The target is a bacterial flavin-nucleotide-binding protein.

Target sequence: MLTEEVLTSIEESVLCWLATVDVHGTPNVSPKEMFVAYGKGHQKTHILIANIASPNSVANIRANSAVCLSFVHVFKQKGYKLQGQARILNKDDDSFAEKHQSLYALTGDDFPFQRIIEIEVLKVNPILAPRYKLFPDTTEADQVASALDTYGVKPK

Starting minibinder: GKSITIEVDGLEIDVTDAKDARKKLLELRLEFAKNKGKISPKDVIAAAALIELAAQLQDLNKDSD

Co-folded model of the target and the binder:
């Protein structure tokens, strides 16, 4: 089950990166834009991804369902990696219409898709800048201030 | 008034929030695939990075009120 902190990080994220492997263990990593947390009721246990112009991910998942999805907030310097098992859904799957609707809230009519990558999340690990680990009292505000200074940018 | 404008090679892109940024990054990825050879990979990489940064910076701006 995905915690509220992970769900917030998903909503704030722009890109995630999906790692897949072929039958020989050769990895592929590709960016994904249209992804949402999904689950029955209030419990989110899965990630849905609208598969748009990404045939290598589909081919790999059909051959080997092991995946890892990662996303990071570049100012908070905090994110997550989600490991799990993926499958490919299409219109012949009973749950496709419901899951398609969840993604449609993001894609609208502008980005039609015929396939969904559905990931059952089995393991969640944080991705943290070292300061969070070395100085446990470090807040996200601390890291945002540090990142703004390092990148030479500010809001507005 | 609630967007950040970025510019890459004379093209201006307005970014409002993470949902908007996802659409713009997907559009950029699709345009690059269609026009390989006409669009510089350097400009695509720069635009993608700036779009993500702008969206997350805009979210910080909203939270600072």
């Amino acid at each position: 089950m995905l915690t509220e902190e992970v769900l917030t990080s998903i909503e704030e994220s722009v890109l995630c990166w999906l790692a897949t492997v072929d039958v020989h263990g050769t990895p592929n990593v590709s960016p994904k834009e249209m992804f949402v947390a999904y689950g029955k009721g209030h419990q989110k246990t899965h990630i849905l991804i609208a598969n748009i112009a990404s045939p290598n991910s589909v081919a790999n998942i059909r051959a080997n369902s092991a995946v890892c999805l990662s996303f990071v907030h570049v100012f908070k310097q905090k994110g997550y990696k989600l490991q799990g098992q993926a499958r490919i859904l299409n219109k012949d799957d009973d749950s496709f219409a419901e899951k398609h609707q969840s993604l449609y809230a993001l894609t609208g009519d502008d980005f039609p898709f015929q396939r969904i990558i559905e990931i059952e999340v089995l393991k969640v690990n944080p991705i943290l800048a070292p300061r969070y680990k070395l100085f446990p009292d470090t807040t996200e505000a601390d890291q945002v201030a540090s990142a703004l200074d390092t990148y030479g940018v500010k809001p507005k | 008034g609630k967007s950040i404008t970025i510019e890459v090679d004379g093209l201006e892109i307005d970014v409002t929030d993470a949902k908007d940024a996802r659409k713009k990054l997907l559009e950029l990825r699709l345009e690059f695939a269609k026009n390989k050879g006409k669009i510089s990979p350097k400009d695509v990489i720069a635009a993608a990075a700036l779009i993500e940064l702008a969206a997350q910076l805009q979210d910080l701006n909203k939270d600072s009120d």

The structures and every rise or fall in binding described here are computed predictions, with no measurement to confirm them.

Round 1 makes the binder substitutions L26E, E27L, Q56M and N61G, and predicted affinity falls sharply. The variant cannot be placed reliably on the target, so only the old contacts offer clues. L26 lies against target E33, M34, I52 and F111, a mostly nonpolar patch where glutamate would bring its charge near another acid. Q56 hydrogen-bonds to the backbone of target V74, which methionine's side chain is ill suited to do. The starting design stays.

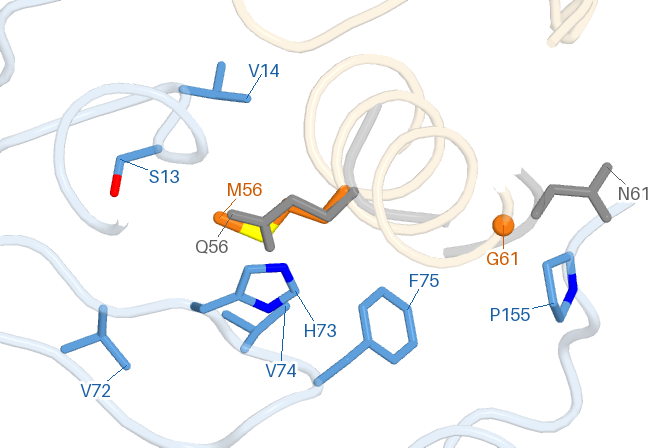
Q56M and N61G near target H73, V74, F75 and P155, with old side chains gray, new ones orange and target residues blue. In every panel, a dashed line is a polar contact in that particular model; the discussion ignores those that don't recur across predictions.

With A18D, R22L, L26T and E27T in round 2, computed binding goes far down, again without a dependable bound structure. R22, in the binder's first helix, hydrogen-bonds to the backbone of target I10, S13 and F35. Arginine can reach several carbonyls at once, whereas leucine has no side-chain donor. That loss is a plausible cause, though L26 shrinks too.

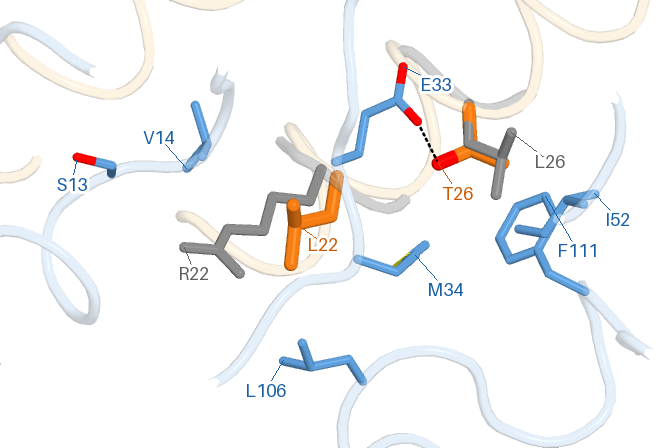
R22L and L26T beside target S13, E33, M34 and F111.

Round 3 tries K19L, K23V and Q56R, and predicted affinity drops steeply. No trustworthy model of the complex emerges. The original lysines rest on target L106, M34 and F111, which shorter replacements may not reach, and arginine may be too long for the place Q56 fills by target H73 and F75.

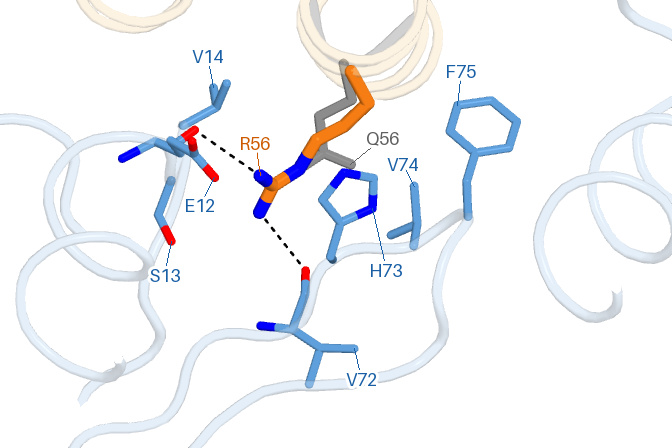
Q56R beside target H73, V74 and F75.

In round 4, L25A, K36Q and A48L raise predicted affinity and are carried forward. Position 25 gives up close contact with target V14 and L15, L48 in the second helix now grazes target L15, and loop position 36 remains off the interface. R22 gains a hydrogen bond to the backbone of target E33, and binder E52 gains one to that of target V14. Perhaps the redistributed bulk lets the helices settle closer.

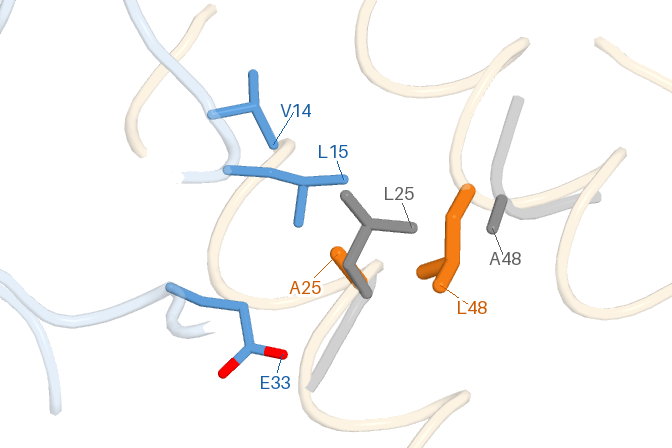
L25A and A48L near target V14, L15 and E33.

Round 5 brings R29K, L30T and N61M, and computed binding goes down from the best design so far. Lysine keeps the salt bridge to target E33 but trades arginine's hydrogen bonds to the backbone of target I52 and A53 for one to target P31. T30 no longer reaches target I52 and F111, and M61 lacks a hydrogen bond to target K156. Charge alone may not be enough at position 29, although the losses cannot be separated.

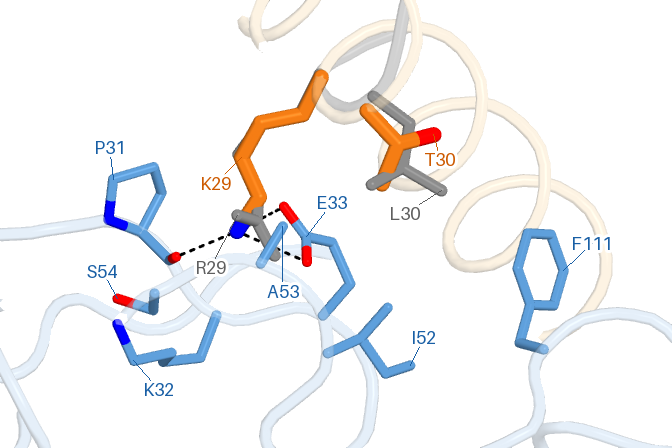
R29K and L30T near target P31, E33, I52, A53 and F111.

After K2S, A18V, I45M and L53K in round 6, predicted affinity rises, and all four are kept. V18 sits against target E12 and V14, which alanine only brushed, and M45 reaches target W17. K53 retains contact with target V74 and F75 and adds Y151, a reminder that lysine's hydrocarbon stem can serve as a nonpolar surface. S2 hardly meets the target. The wider coverage probably explains the gain.

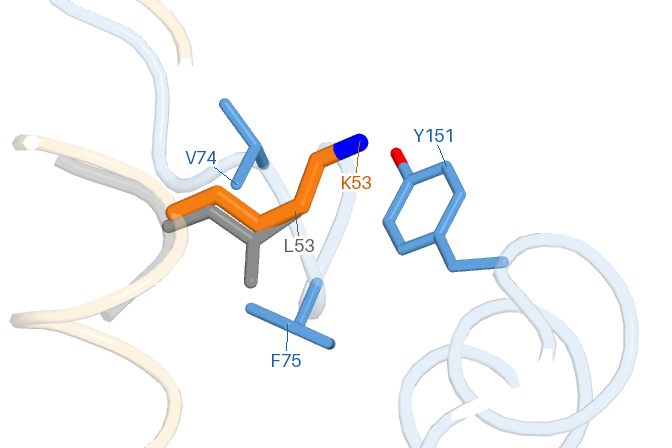
L53K beside target V74, F75 and Y151.

Round 7 combines A21W, R22F and Q56N, and computed binding plunges. The bound arrangement becomes uncertain. Tryptophan may crowd target V14, phenylalanine cannot supply R22's hydrogen bonds, and asparagine may be too short for those Q56 now makes to the backbone of target E12 and V74.

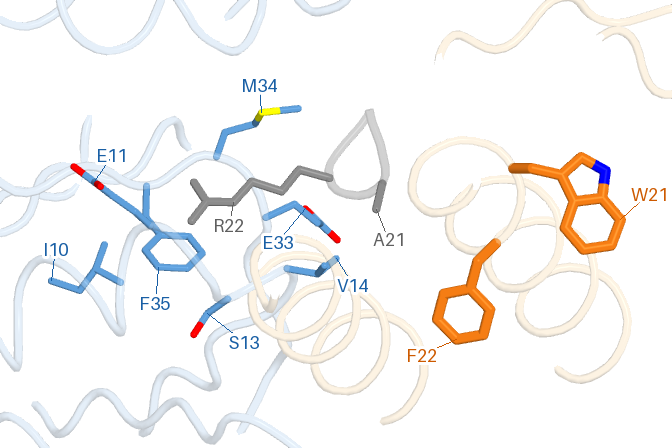
R22F and A21W, overlaid on the earlier design's pose, near target S13, V14 and F35.

For K19E, R22N and R29M in round 8, the fall in predicted affinity is large, and no reliable complex is found. Both backbone-binding arginines disappear, along with the salt bridge to target E33. Asparagine can donate hydrogen bonds but probably lacks the reach.

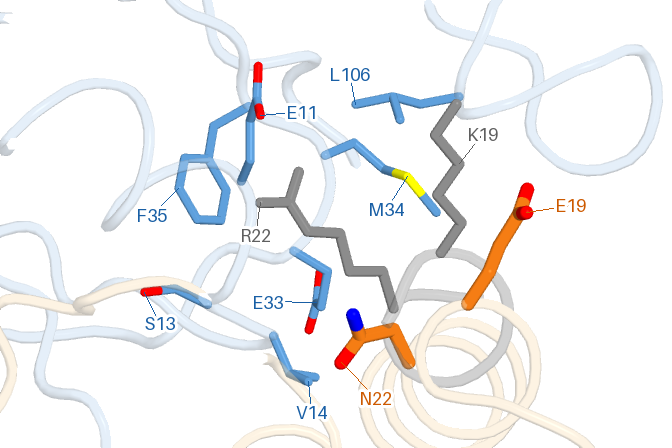
R22N and K19E, overlaid on the earlier design's pose, near target S13, F35 and L106.

Round 9 tests K19S, R22N, A25S and E27S, and computed binding again goes far down, leaving the binder's placement unclear. Keeping R29 does not rescue the design, which strengthens the suspicion that R22 matters. The serines at 19 and 27 also offer less surface to target L106 and F111.

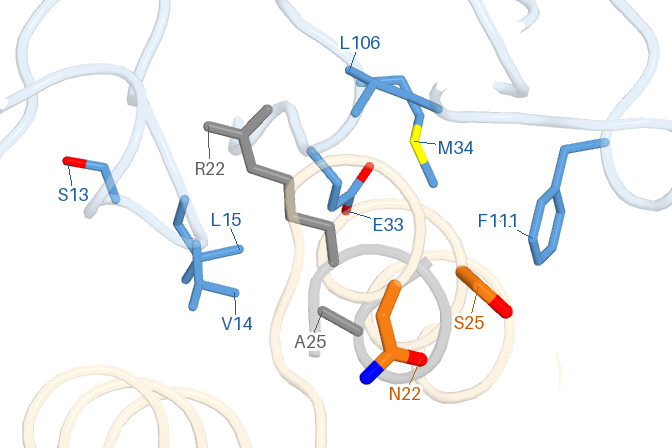
R22N and A25S, overlaid on the earlier design's pose, near target V14, L15 and E33.

L26E, E27V, L30W and E52F make up round 10, and predicted affinity falls heavily. There is no credible bound model to inspect. As in round 1, an acid replaces the leucine facing target M34 and F111. Tryptophan may also overfill the space by target I52, and phenylalanine forfeits binder E52's side-chain hydrogen bonding near target V14 and L15.

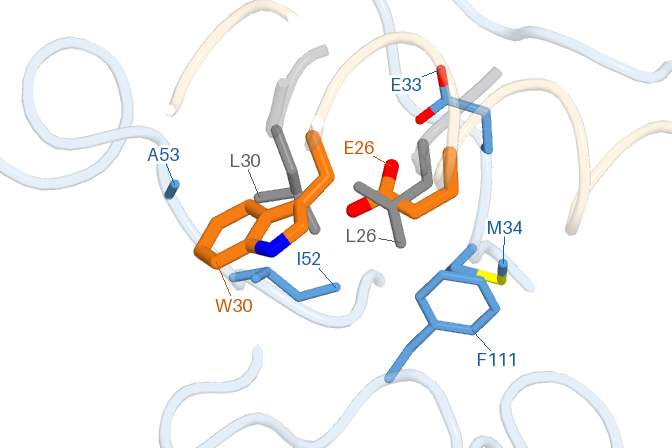
L26E and L30W near target E33, M34, I52 and F111.

Round 11 introduces A25G, L30R and E52Q, and computed binding goes down. G25 withdraws from target V14 and L15, and Q52 keeps the backbone hydrogen bond to L15 but not to V14. R30 bonds to the backbone of target D110 but leaves target I52, while R29 loses its bonds to target I52 and A53. The new contacts apparently do not repay these losses.

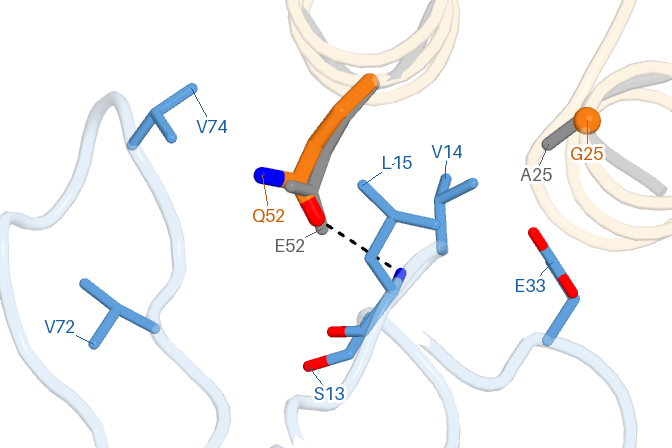
E52Q and A25G near target V14, L15, E33 and V74.

With L30I, F32H and D59Q in round 12, predicted affinity rises, giving a new best design so far. Isoleucine preserves the nonpolar contact with target I52 and F111, and H32 makes no lasting contact. Q59 removes a negative charge close to target E12. Relief of that repulsion is a reasonable explanation, though it is not tested alone.

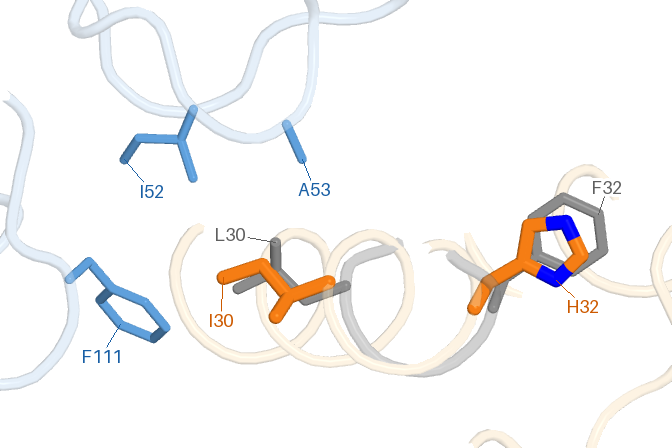
L30I and F32H, shown with target I52, A53 and F111.

Round 13 makes V18A, L48F and L57F, and predicted affinity falls. F48 settles on target L15, and F57 adds target L148, K154 and P155 to its neighbours. However, A18 only skims target E12 and V14, and binder E52 loses its hydrogen bond to that valine's backbone. Added aromatic contact does not guarantee a better fit.

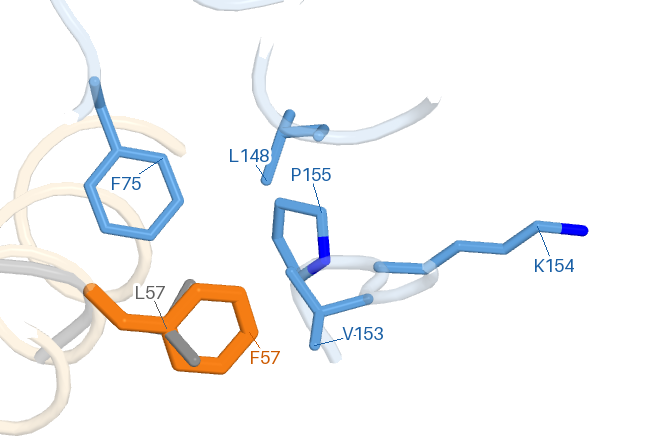
L57F among target F75, L148, V153, K154 and P155.

Under K23F, E27F and I30M in round 14, computed binding goes down dramatically, and the complex cannot be modelled with confidence. All three original residues touch target F111. Two new rings might seem good partners for it, but they may simply not fit.

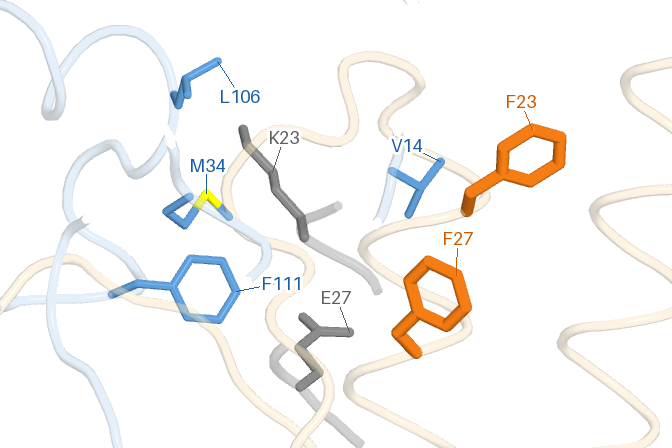
K23F and E27F, overlaid on the earlier design's pose, near target M34 and F111.

Round 15 applies K19E, R22V and R29W, and predicted affinity collapses, with no convincing placement. As in round 8, both arginines go. Neither valine nor tryptophan can reproduce their spread of backbone hydrogen bonds or pair with target E33.

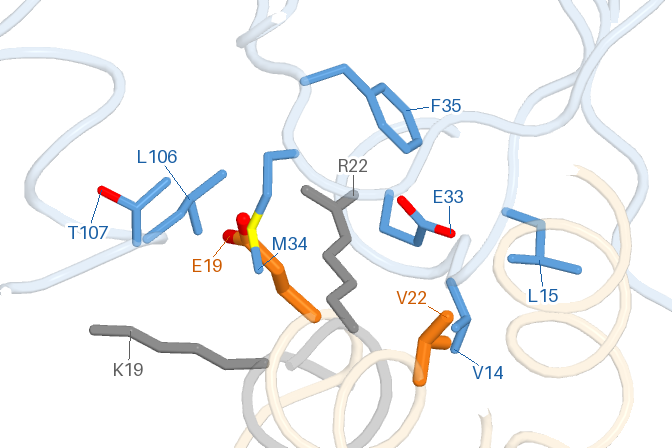
R22V and K19E, overlaid on the earlier design's pose, near target V14, F35 and L106.

In round 16, I39L, A55G and N61Q send computed binding up and are carried forward. L39 and G55 have no lasting target contact, and Q61 stays on target P155 but releases K156. Elsewhere, R22 regains a hydrogen bond to the backbone of target E33 and L60 reaches target H73, while K19, K23 and binder E52 lose contacts and binder D63 approaches the like-charged target E12. This mixed picture does not clearly explain the gain.

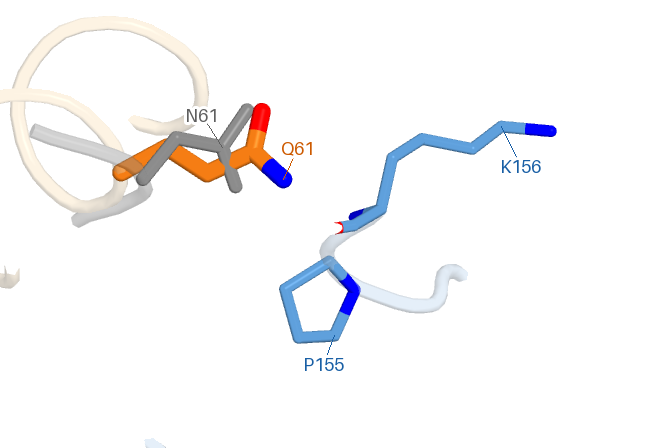
N61Q beside target P155 and K156.

Round 17 tries K23R, L26A and K53I, and predicted affinity falls. R23 gains a salt bridge to target D110 and hydrogen bonds to the backbone of target L106 and T107. Yet A26 no longer reaches target M34 or I52, I53 exchanges target Y151 for F75, and R29 loses its bond to target A53. The lost contacts seem to outweigh the polar gains.

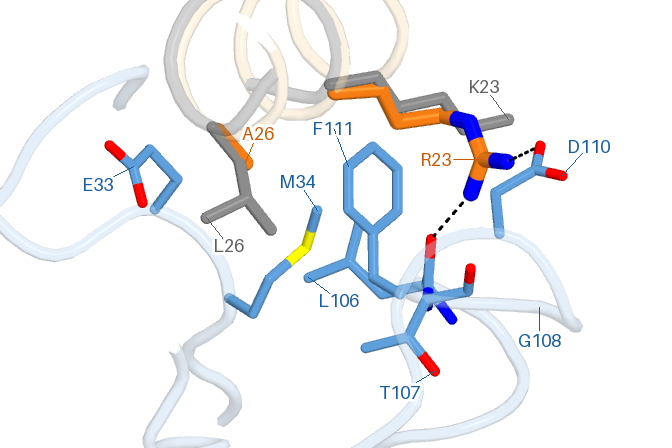
K23R and L26A near target M34, L106, T107, D110 and F111.

The best design overall is that of round 16, which also carries the substitutions of rounds 4, 6 and 12. Its predicted affinity is far above that of the start, and its interface is modelled with confidence.

Final minibinder: GSSITIEVDGLEIDVTDVKDARKKALELRIEHAKNQGKLSPKDVMAALALIEKAGQLQQLQKDSD

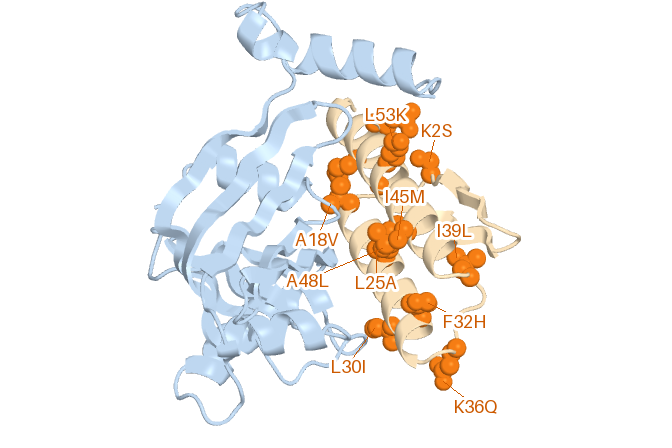
The final complex, with the target pale blue, the binder pale orange and side chains that differ from the start as orange spheres.

Because substitutions always come in groups, the preferences at single positions are inferences. On the binder's first helix, the predictions favor arginine at 22 and 29, bonding to exposed target backbone, with R29 also pairing with target E33. They favor leucine at 26 and leucine or isoleucine at 30 against the patch formed by target M34, I52 and F111, and compact nonpolar residues at 18 and 21 by target V14.

On the second helix, they favor glutamine at 56 for the backbone of target E12 and V74, and glutamate at 52 by target V14 and L15. M45, K53, L57 and L60 supply hydrocarbon surface to target W17, Y151 and F75, and position 59 appears better neutral than acidic near target E12. The changes to avoid, on these predictions, are replacing either arginine or Q56, shrinking or charging position 26, and crowding target V14 or F111 with large aromatic side chains.